Engineer: The target is a CHY-type domain-containing protein from Saccharomycetales, possibly a single domain: MPLVLGPVVDNETRCVHYHSSLDVIAIKFKCCGRFYPCYKCHEECETHPVEKWPKAELATAQIILCGCCKSLLTFLEYSGHGDRCMSCGANFNPGCSNHYDIYFDVEKKKERITDEI

The starting design is a 77-residue minibinder: NEQQLRYFQRNQKRVVKRLLKQAKSKKELRRVLKKVKKWEKSRIKIFKKQNGNDKSIIRRIKRFFRKLLRLIKKKLQ

In silico complex, binder last:
């Protein structure tokens, strides 16, 4: 299990910025190879800017840590399974898709007004 | 629970030690001090929101952060 950095608040990768019951992932950052619960945690702990994962790597790089079962997922495995962990069935926060363009080279989505993340 | 508190303490000690290693100046050390103070306030606020006002556990969280803050302040001298 990789070490999750940043101001975490529990052992399921929730942090001071995002700590709902559904905030159970950490992300490996391309720029440094370190896992943080969110981009704000990375910003608080690192001095370099976020580097997005290139589109070509989204099917193969193990980028997403499920905080519930500690499995590593690719972006396609993470995003392609109905907001649930394919390994353990834990529910993920669907509002995380509003921030994908911070971490991943994907097309920007219109922000959903009903998602408050 | 006791396992989550111990994980939190071990993890946060490692995070703060990394920040101290990266700091090259007293100005950067003061920024680390500010961050850790902010993290303490946030952690206690979140704990109270989720678990209520359990004074025993809040005291343990405050004591842990006090130890971290002393470590940072010692480097500022």
């Amino acid at each position: 299990m990789p070490l999750v950095l940043g101001p975490v608040v529990d052992n399921e990768t929730r942090c001071v910025h995002y700590h709902s019951s559904l905030d159970v992932i950490a992300i490996k950052f391309k720029c440094c190879g370190r896992f943080y619960p969110c981009y704000k945690c990375h910003e608080e702990c690192e001095t370099h800017p976020v580097e997005k994962w290139p589109k070509a790597e989204l099917a193969t790089a193990q980028i997403i840590l499920c905080g519930c079962c500690k499995s590593l997922l690719t972006f396609l495995e993470y995003s392609g399974h109905g907001d649930r962990c394919m390994s353990c069935g834990a529910n993920f926060n669907p509002g995380c898709s509003n921030h994908y363009d911070i971490y991943f080279d994907v097309e920007k989505k219109k922000e959903r007004i009903t998602d408050e993340i | 629970n006791e396992q989550q508190l111990r994980y939190f303490q071990r993890n946060q000690k490692r995070v703060v030690k990394r920040l101290l290693k990266q700091a090259k100046s007293k100005k950067e050390l003061r920024r680390v001090l500010k961050k850790v103070k902010k993290w303490e306030k946030s952690r206690i606020k979140i704990f109270k929101k989720q678990n209520g006002n359990d004074k025993s556990i809040i005291r343990r969280i405050k004591r842990f952060f006090r130890k971290l803050l002393r470590l940072i302040k010692k480097k500022l001298q």

How does it sit?

Analyst: Two binder helices lie mostly against target loops. In helix 1, Tyr7, Asn11 and Val15 follow the target's Val4 to Asn11 stretch. In helix 2, Trp39 covers target Pro7 and Cys45, while Ile46 meets target Val16 and His19. All structures and binding outcomes here are computed, not measured.

Engineer: Each step modifies the parent, the best design so far. What does Arg18→Glu/Gln22→Gly do?

Analyst: In helix 1, Arg18 touches target Leu5 and Arg34 and pairs with target Glu46, which Gln22 grazes. The calculation strongly disfavors these swaps, and no reliable pose emerges. Glutamate may repel that Glu46, and glycine may loosen the helix.

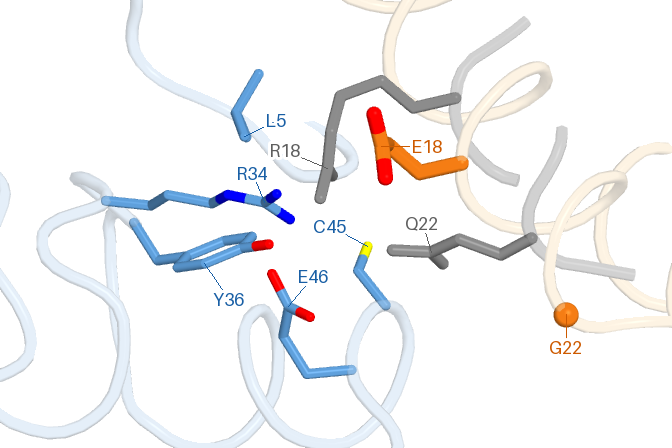
Arg18→Glu/Gln22→Gly near target Arg34 and Glu46, with old side chains gray, new ones orange and target residues blue. Dashes in these pictures mark polar contacts in a single prediction; the description keeps to bonds found in a majority of the models.

Engineer: And Gln3→Glu/Arg18→His?

Analyst: Gln3 has no lasting contact, while Arg18's salt bridge comes with a like charge nearby, target Arg34. This ranks higher and becomes the parent. His18 packs against that arginine and hydrogen-bonds to target Glu46 and the Cys45 backbone; Glu3 stays free. A mostly neutral histidine plausibly relieves repulsion, though neither swap is isolated.

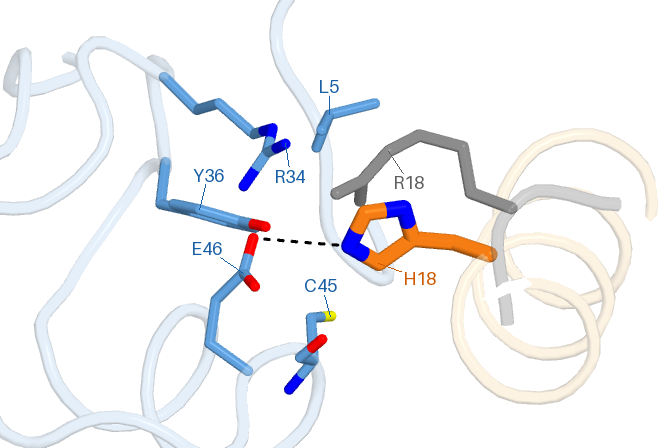
Arg18→His beside target Arg34, Cys45 and Glu46.

Engineer: What about Phe8→Gly/Asn11→His?

Analyst: Phe8 rests on target Val9 and Val16, and binder Asn11 hydrogen-bonds to the target's Val8 backbone. Predicted affinity falls sharply, with no dependable pose. Glycine removes a hydrophobic surface, and histidine may fit the backbone bond poorly.

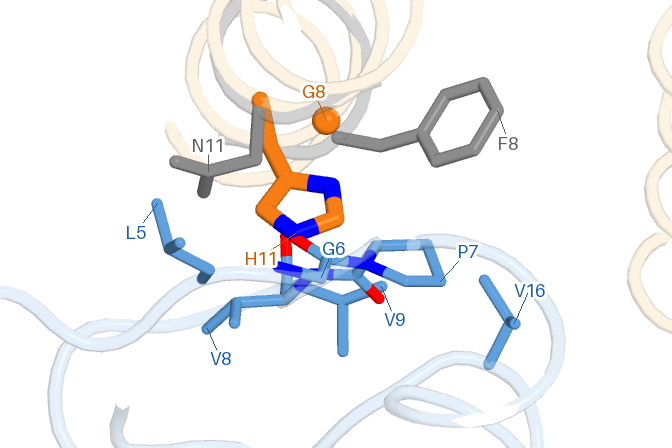
Phe8→Gly/Asn11→His overlaid on the parent's pose, near target Val8, Val9 and Val16.

Engineer: Leu19→Ala/Ile46→Val?

Analyst: Leu19 in helix 1 touches target Cys45, and Ile46 in helix 2 touches target Val16. The pair ranks far lower and cannot be placed confidently. Shortening both side chains probably weakens packing in separate patches.

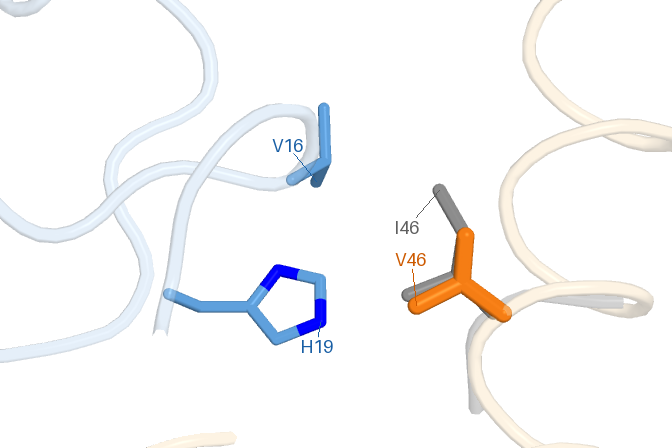
Ile46→Val overlaid on the parent's pose, near target Val16 and His19.

Engineer: And Leu19→Ile/Ile46→Leu?

Analyst: The same contacts, target Cys45 and Val16, are involved. This too is heavily disfavored, leaving the pose uncertain. Size and hydrophobicity are preserved, so branching seems to matter at one or both sites.

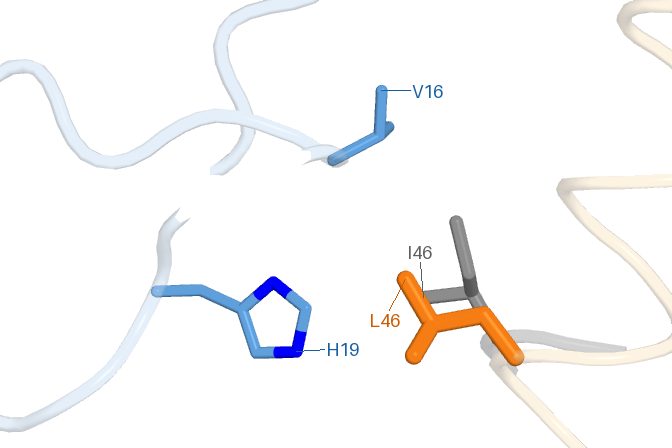
Ile46→Leu overlaid on the parent's pose, beside target Val16 and His19.

Engineer: How does Tyr7→Phe/Trp39→Met fare?

Analyst: Tyr7 lies along target Val9, Asp10 and Asn11, and Trp39 leans on target Glu44. The step is predicted to destabilize the complex greatly, and no clear pose remains. Each swap removes a hydrogen-bond donor near an acidic residue, and methionine also gives up a broad ring; either loss could matter.

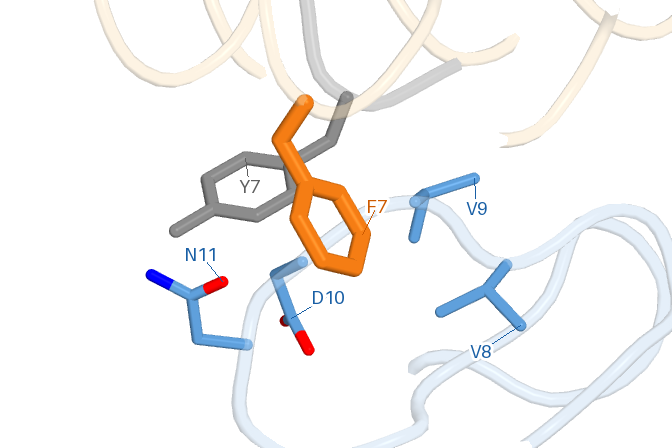
Tyr7→Phe beside target Val9, Asp10 and Asn11.

Engineer: Leu19→Ile/Trp39→Tyr?

Analyst: These residues cover neighbors on the target, Cys45 and Glu44. Predicted affinity drops steeply, without a trustworthy pose. Tyrosine may be a poor substitute for the larger indole, but Ile19 appears in another disfavored pair and could be responsible.

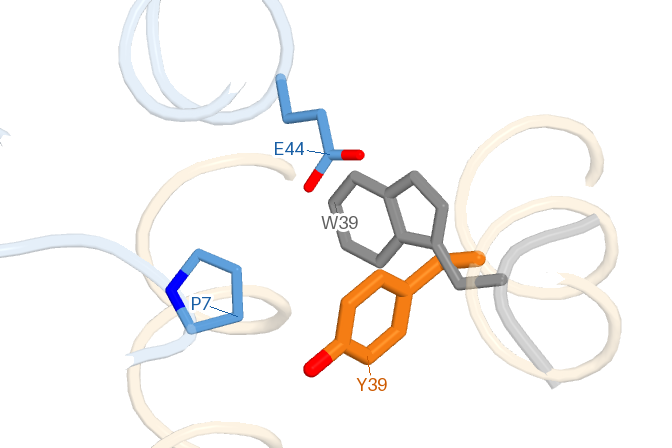
Trp39→Tyr overlaid on the parent's pose, near target Pro7 and Glu44.

Engineer: What of Gln12→Asn/Leu19→Phe?

Analyst: Gln12 only brushes target Pro7, while Leu19 sits against target Cys45. The design ranks far below the parent, and its placement is unresolved. A rigid ring may crowd the cysteine, although shortening residue 12 could contribute.

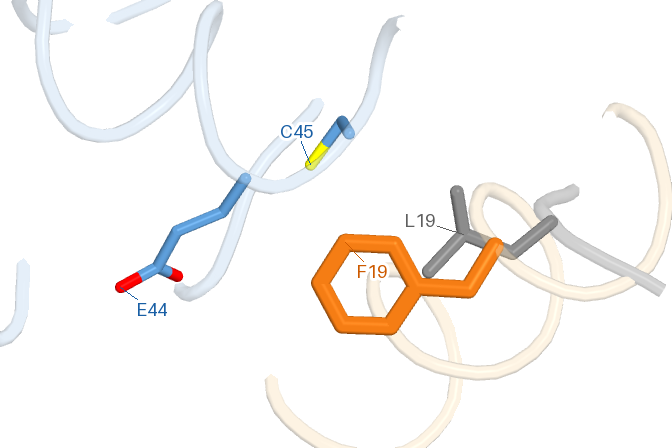
Leu19→Phe overlaid on the parent's pose, near target Glu44 and Cys45.

Engineer: Phe8→Asp/Val15→Ile?

Analyst: Phe8 covers target Val9 and Val16; Val15 fits against target Gly6 and Cys45. The calculation strongly disfavors the pair and finds no convincing pose. Placing a charge against valines is probably costly, and isoleucine may be too bulky so near the target backbone.

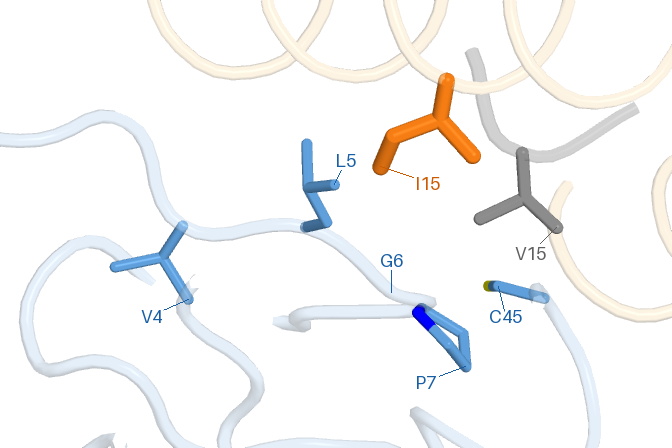
Val15→Ile beside target Gly6, Pro7 and Cys45.

Engineer: And Phe8→Met alone?

Analyst: It replaces the ring on those same target valines. Predicted affinity falls a long way, again with no reliable pose. Hydrophobicity alone seems insufficient in this parent, which may depend on the ring's flat shape.

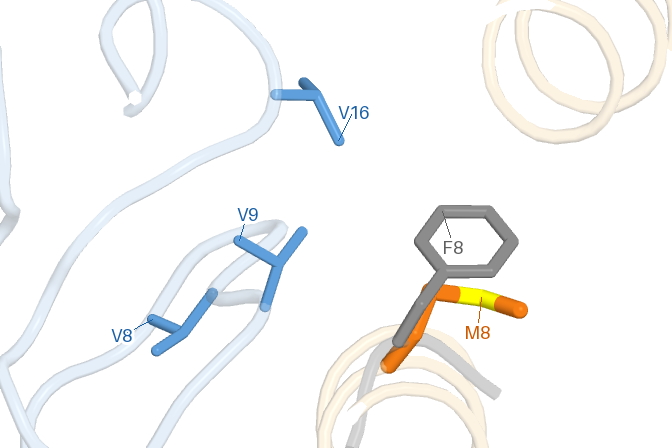
Phe8→Met near target Val8, Val9 and Val16.

Engineer: Arg14→Gly/Arg43→Tyr?

Analyst: Binder Arg14 touches target Leu5. Arg43, in helix 2, touches target Val16 and forms a salt bridge with target Glu44. This ranks lower. Gly14 makes no persistent contact, Tyr43 meets target Val9, and Phe8 leaves both its valines. Lost charge pairing and packing probably outweigh the contacts gained.

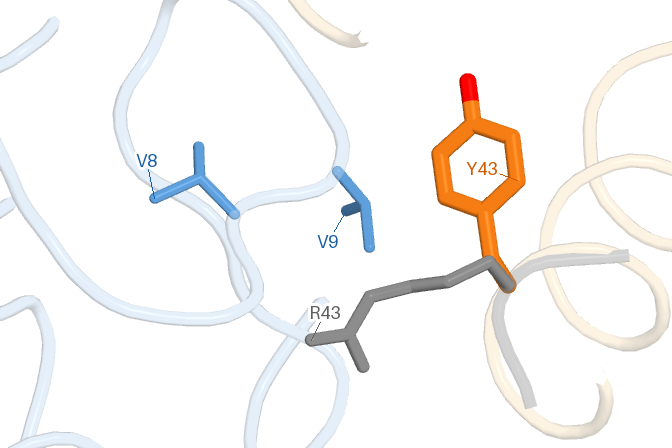
Arg43→Tyr near target Val8 and Val9, with the parent overlaid on the new pose.

Engineer: What does Lys35→Arg do?

Analyst: Lys35, in helix 2, hydrogen-bonds to the target's Glu44 backbone. The swap is predicted to stabilize the complex and is carried forward. Arg35 packs against that glutamate, which its broad, positive end may suit better. Helix 1 adjusts too: Asn11 switches its backbone partner from target Val8 to Val4, and Phe8 leaves target Val16.

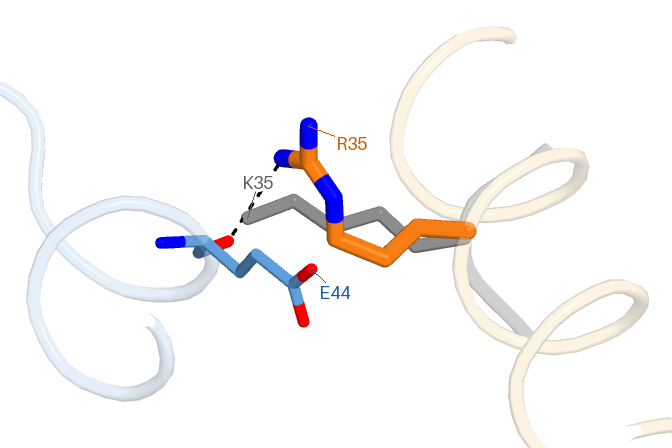
Lys35→Arg beside target Glu44, with the parent overlaid on the new pose.

Engineer: Gln50→Lys?

Analyst: Gln50, farther along helix 2, hydrogen-bonds to the target's His19 backbone. Predicted affinity is essentially unchanged, so the parent stays. Lys50 finds no regular partner, suggesting that this peripheral bond contributes little.

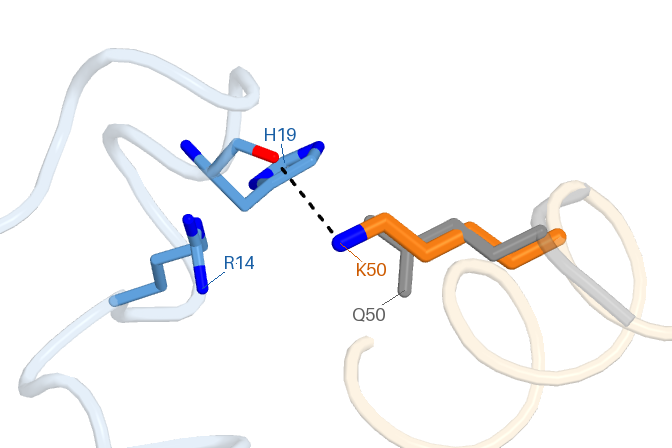
Gln50→Lys near target Arg14 and His19.

Engineer: How about Gln4→Met/Arg35→Leu?

Analyst: Gln4 hydrogen-bonds to target Asn11, and Arg35 lies against target Glu44. The pair ranks much lower. Met4 instead meets target Val9 and His19, while Leu35 merely skims target Cys45. Both swaps take a polar partner away from the target, which likely explains the drop.

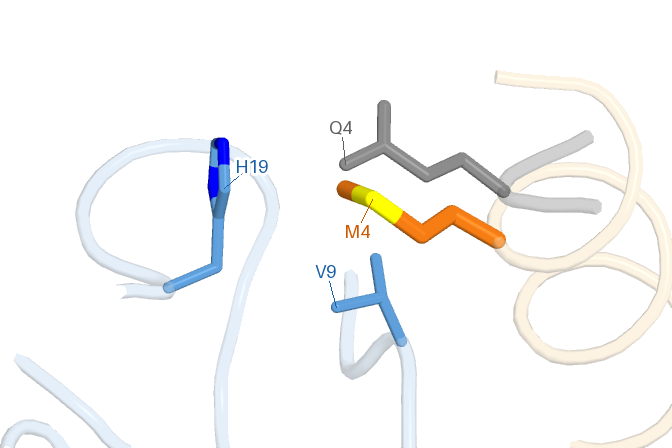
Gln4→Met near target Val9 and His19, with the parent overlaid on the new pose.

Engineer: And Arg35→Tyr?

Analyst: Arg35's partner is again target Glu44. The calculation disfavors the swap. Tyr35 hydrogen-bonds to that glutamate and reaches target Pro7 and Cys45, so its own contacts don't explain the result. The missing positive charge may, as may Gln12 losing its hold on target Gly6 and Pro7.

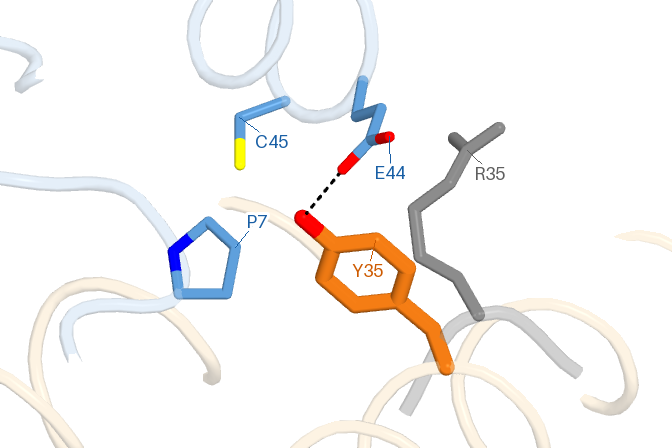
Arg35→Tyr beside target Pro7, Glu44 and Cys45.

Engineer: Phe8→Met/Val15→Thr?

Analyst: In this parent, Phe8 touches target Val9, and Val15 touches target Leu5 and Gly6. Predicted affinity rises, and both swaps are kept. Met8 lies on target Val9 and Asp10, while Thr15 hydrogen-bonds to the target's Gly6 backbone. Threonine offers a hydroxyl on a valine-like shape, which suits an exposed backbone. Met8 alone is strongly disfavored in the earlier parent, so either Thr15 may compensate or the contacts accompanying Arg35 may make the ring dispensable.

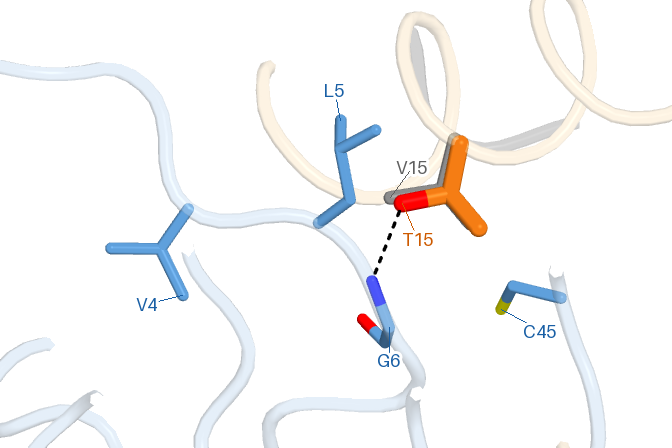
Val15→Thr beside target Leu5, Gly6 and Cys45.

Engineer: What about Gln12→Ile/Leu19→Met?

Analyst: Gln12 now has no stable partner, and Leu19 still touches target Cys45. The pair is favored by the calculation and becomes the parent. Ile12 packs against target Pro7, Met19 keeps the cysteine contact, and Gln22 gains a hydrogen bond to target Thr47. Isoleucine plausibly suits proline's nonpolar ring, and unbranched methionine may adapt well to its site, but their contributions cannot be separated.

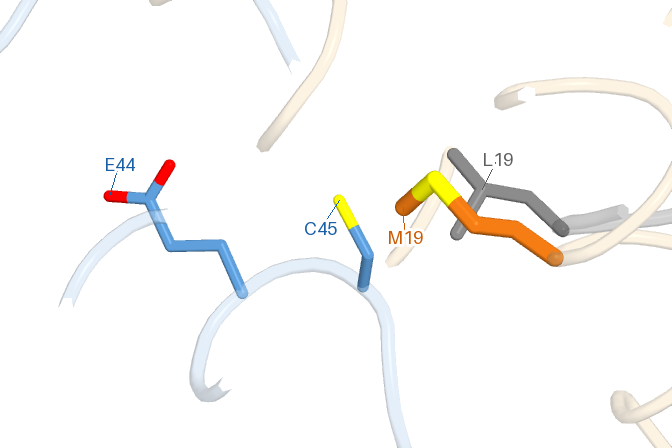
Leu19→Met near target Glu44 and Cys45.

Engineer: Glu3→Tyr/Ile12→Glu?

Analyst: Glu3 hardly reaches target Asn11, while Ile12 covers target Pro7. This ranks far lower. The binder shifts, with Tyr3 on target Asp10 and Glu12 still on the proline, and His18 loses its bond to target Glu46. A charge against the nonpolar ring is a likely cost, though tyrosine may also drive the shift.

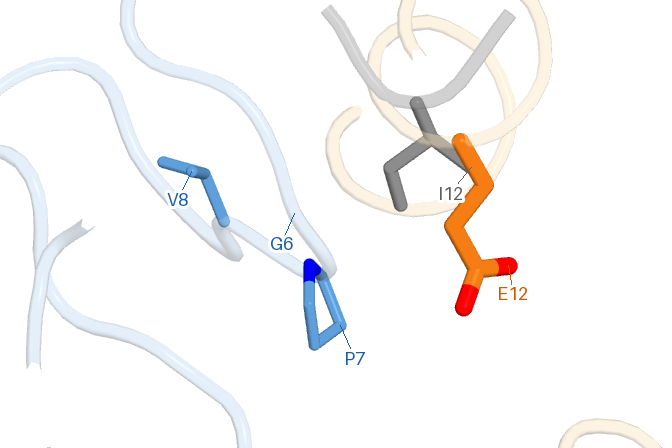
Ile12→Glu beside target Gly6, Pro7 and Val8.

Engineer: Which design ranks highest overall?

Analyst: The one carrying Gln3→Glu/Phe8→Met/Gln12→Ile/Val15→Thr/Arg18→His/Leu19→Met/Lys35→Arg. It ranks far above the start and has a confidently predicted interface: NEEQLRYMQRNIKRTVKHMLKQAKSKKELRRVLKRVKKWEKSRIKIFKKQNGNDKSIIRRIKRFFRKLLRLIKKKLQ

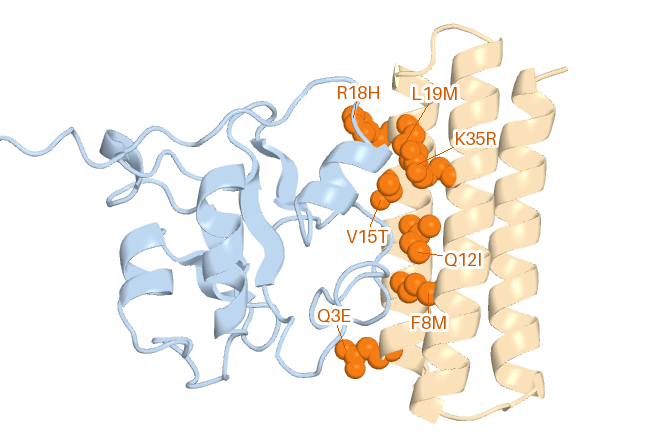
The whole final complex, with the target pale blue, the binder pale orange and side chains that differ from the start as orange spheres.

Engineer: So what does this target want from a binder?

Analyst: The predictions favor a helix 1 that bonds to the target's loop backbone through small polar residues, Asn11 and Thr15, with hydrophobic Met8, Ile12 and Met19 against target Val8, Pro7 and Cys45. Position 18 appears to want a largely neutral hydrogen-bonding group between target Arg34 and Glu46. On helix 2, they favor arginine at 35 for target Glu44, supported by Trp39, Arg43 and Ile46. Those supporting residues and the binder's Tyr7 seem worth keeping, although the evidence comes from paired swaps, while position 50 tolerates lysine.

They argue against acidic residues at binder positions 8, 12 and 18, glycine in helix 1, and losing the charge at 35. Even conservative swaps at packed sites can sharply lower predicted affinity, and position 8 shows that a side chain has to be judged together with its neighbors.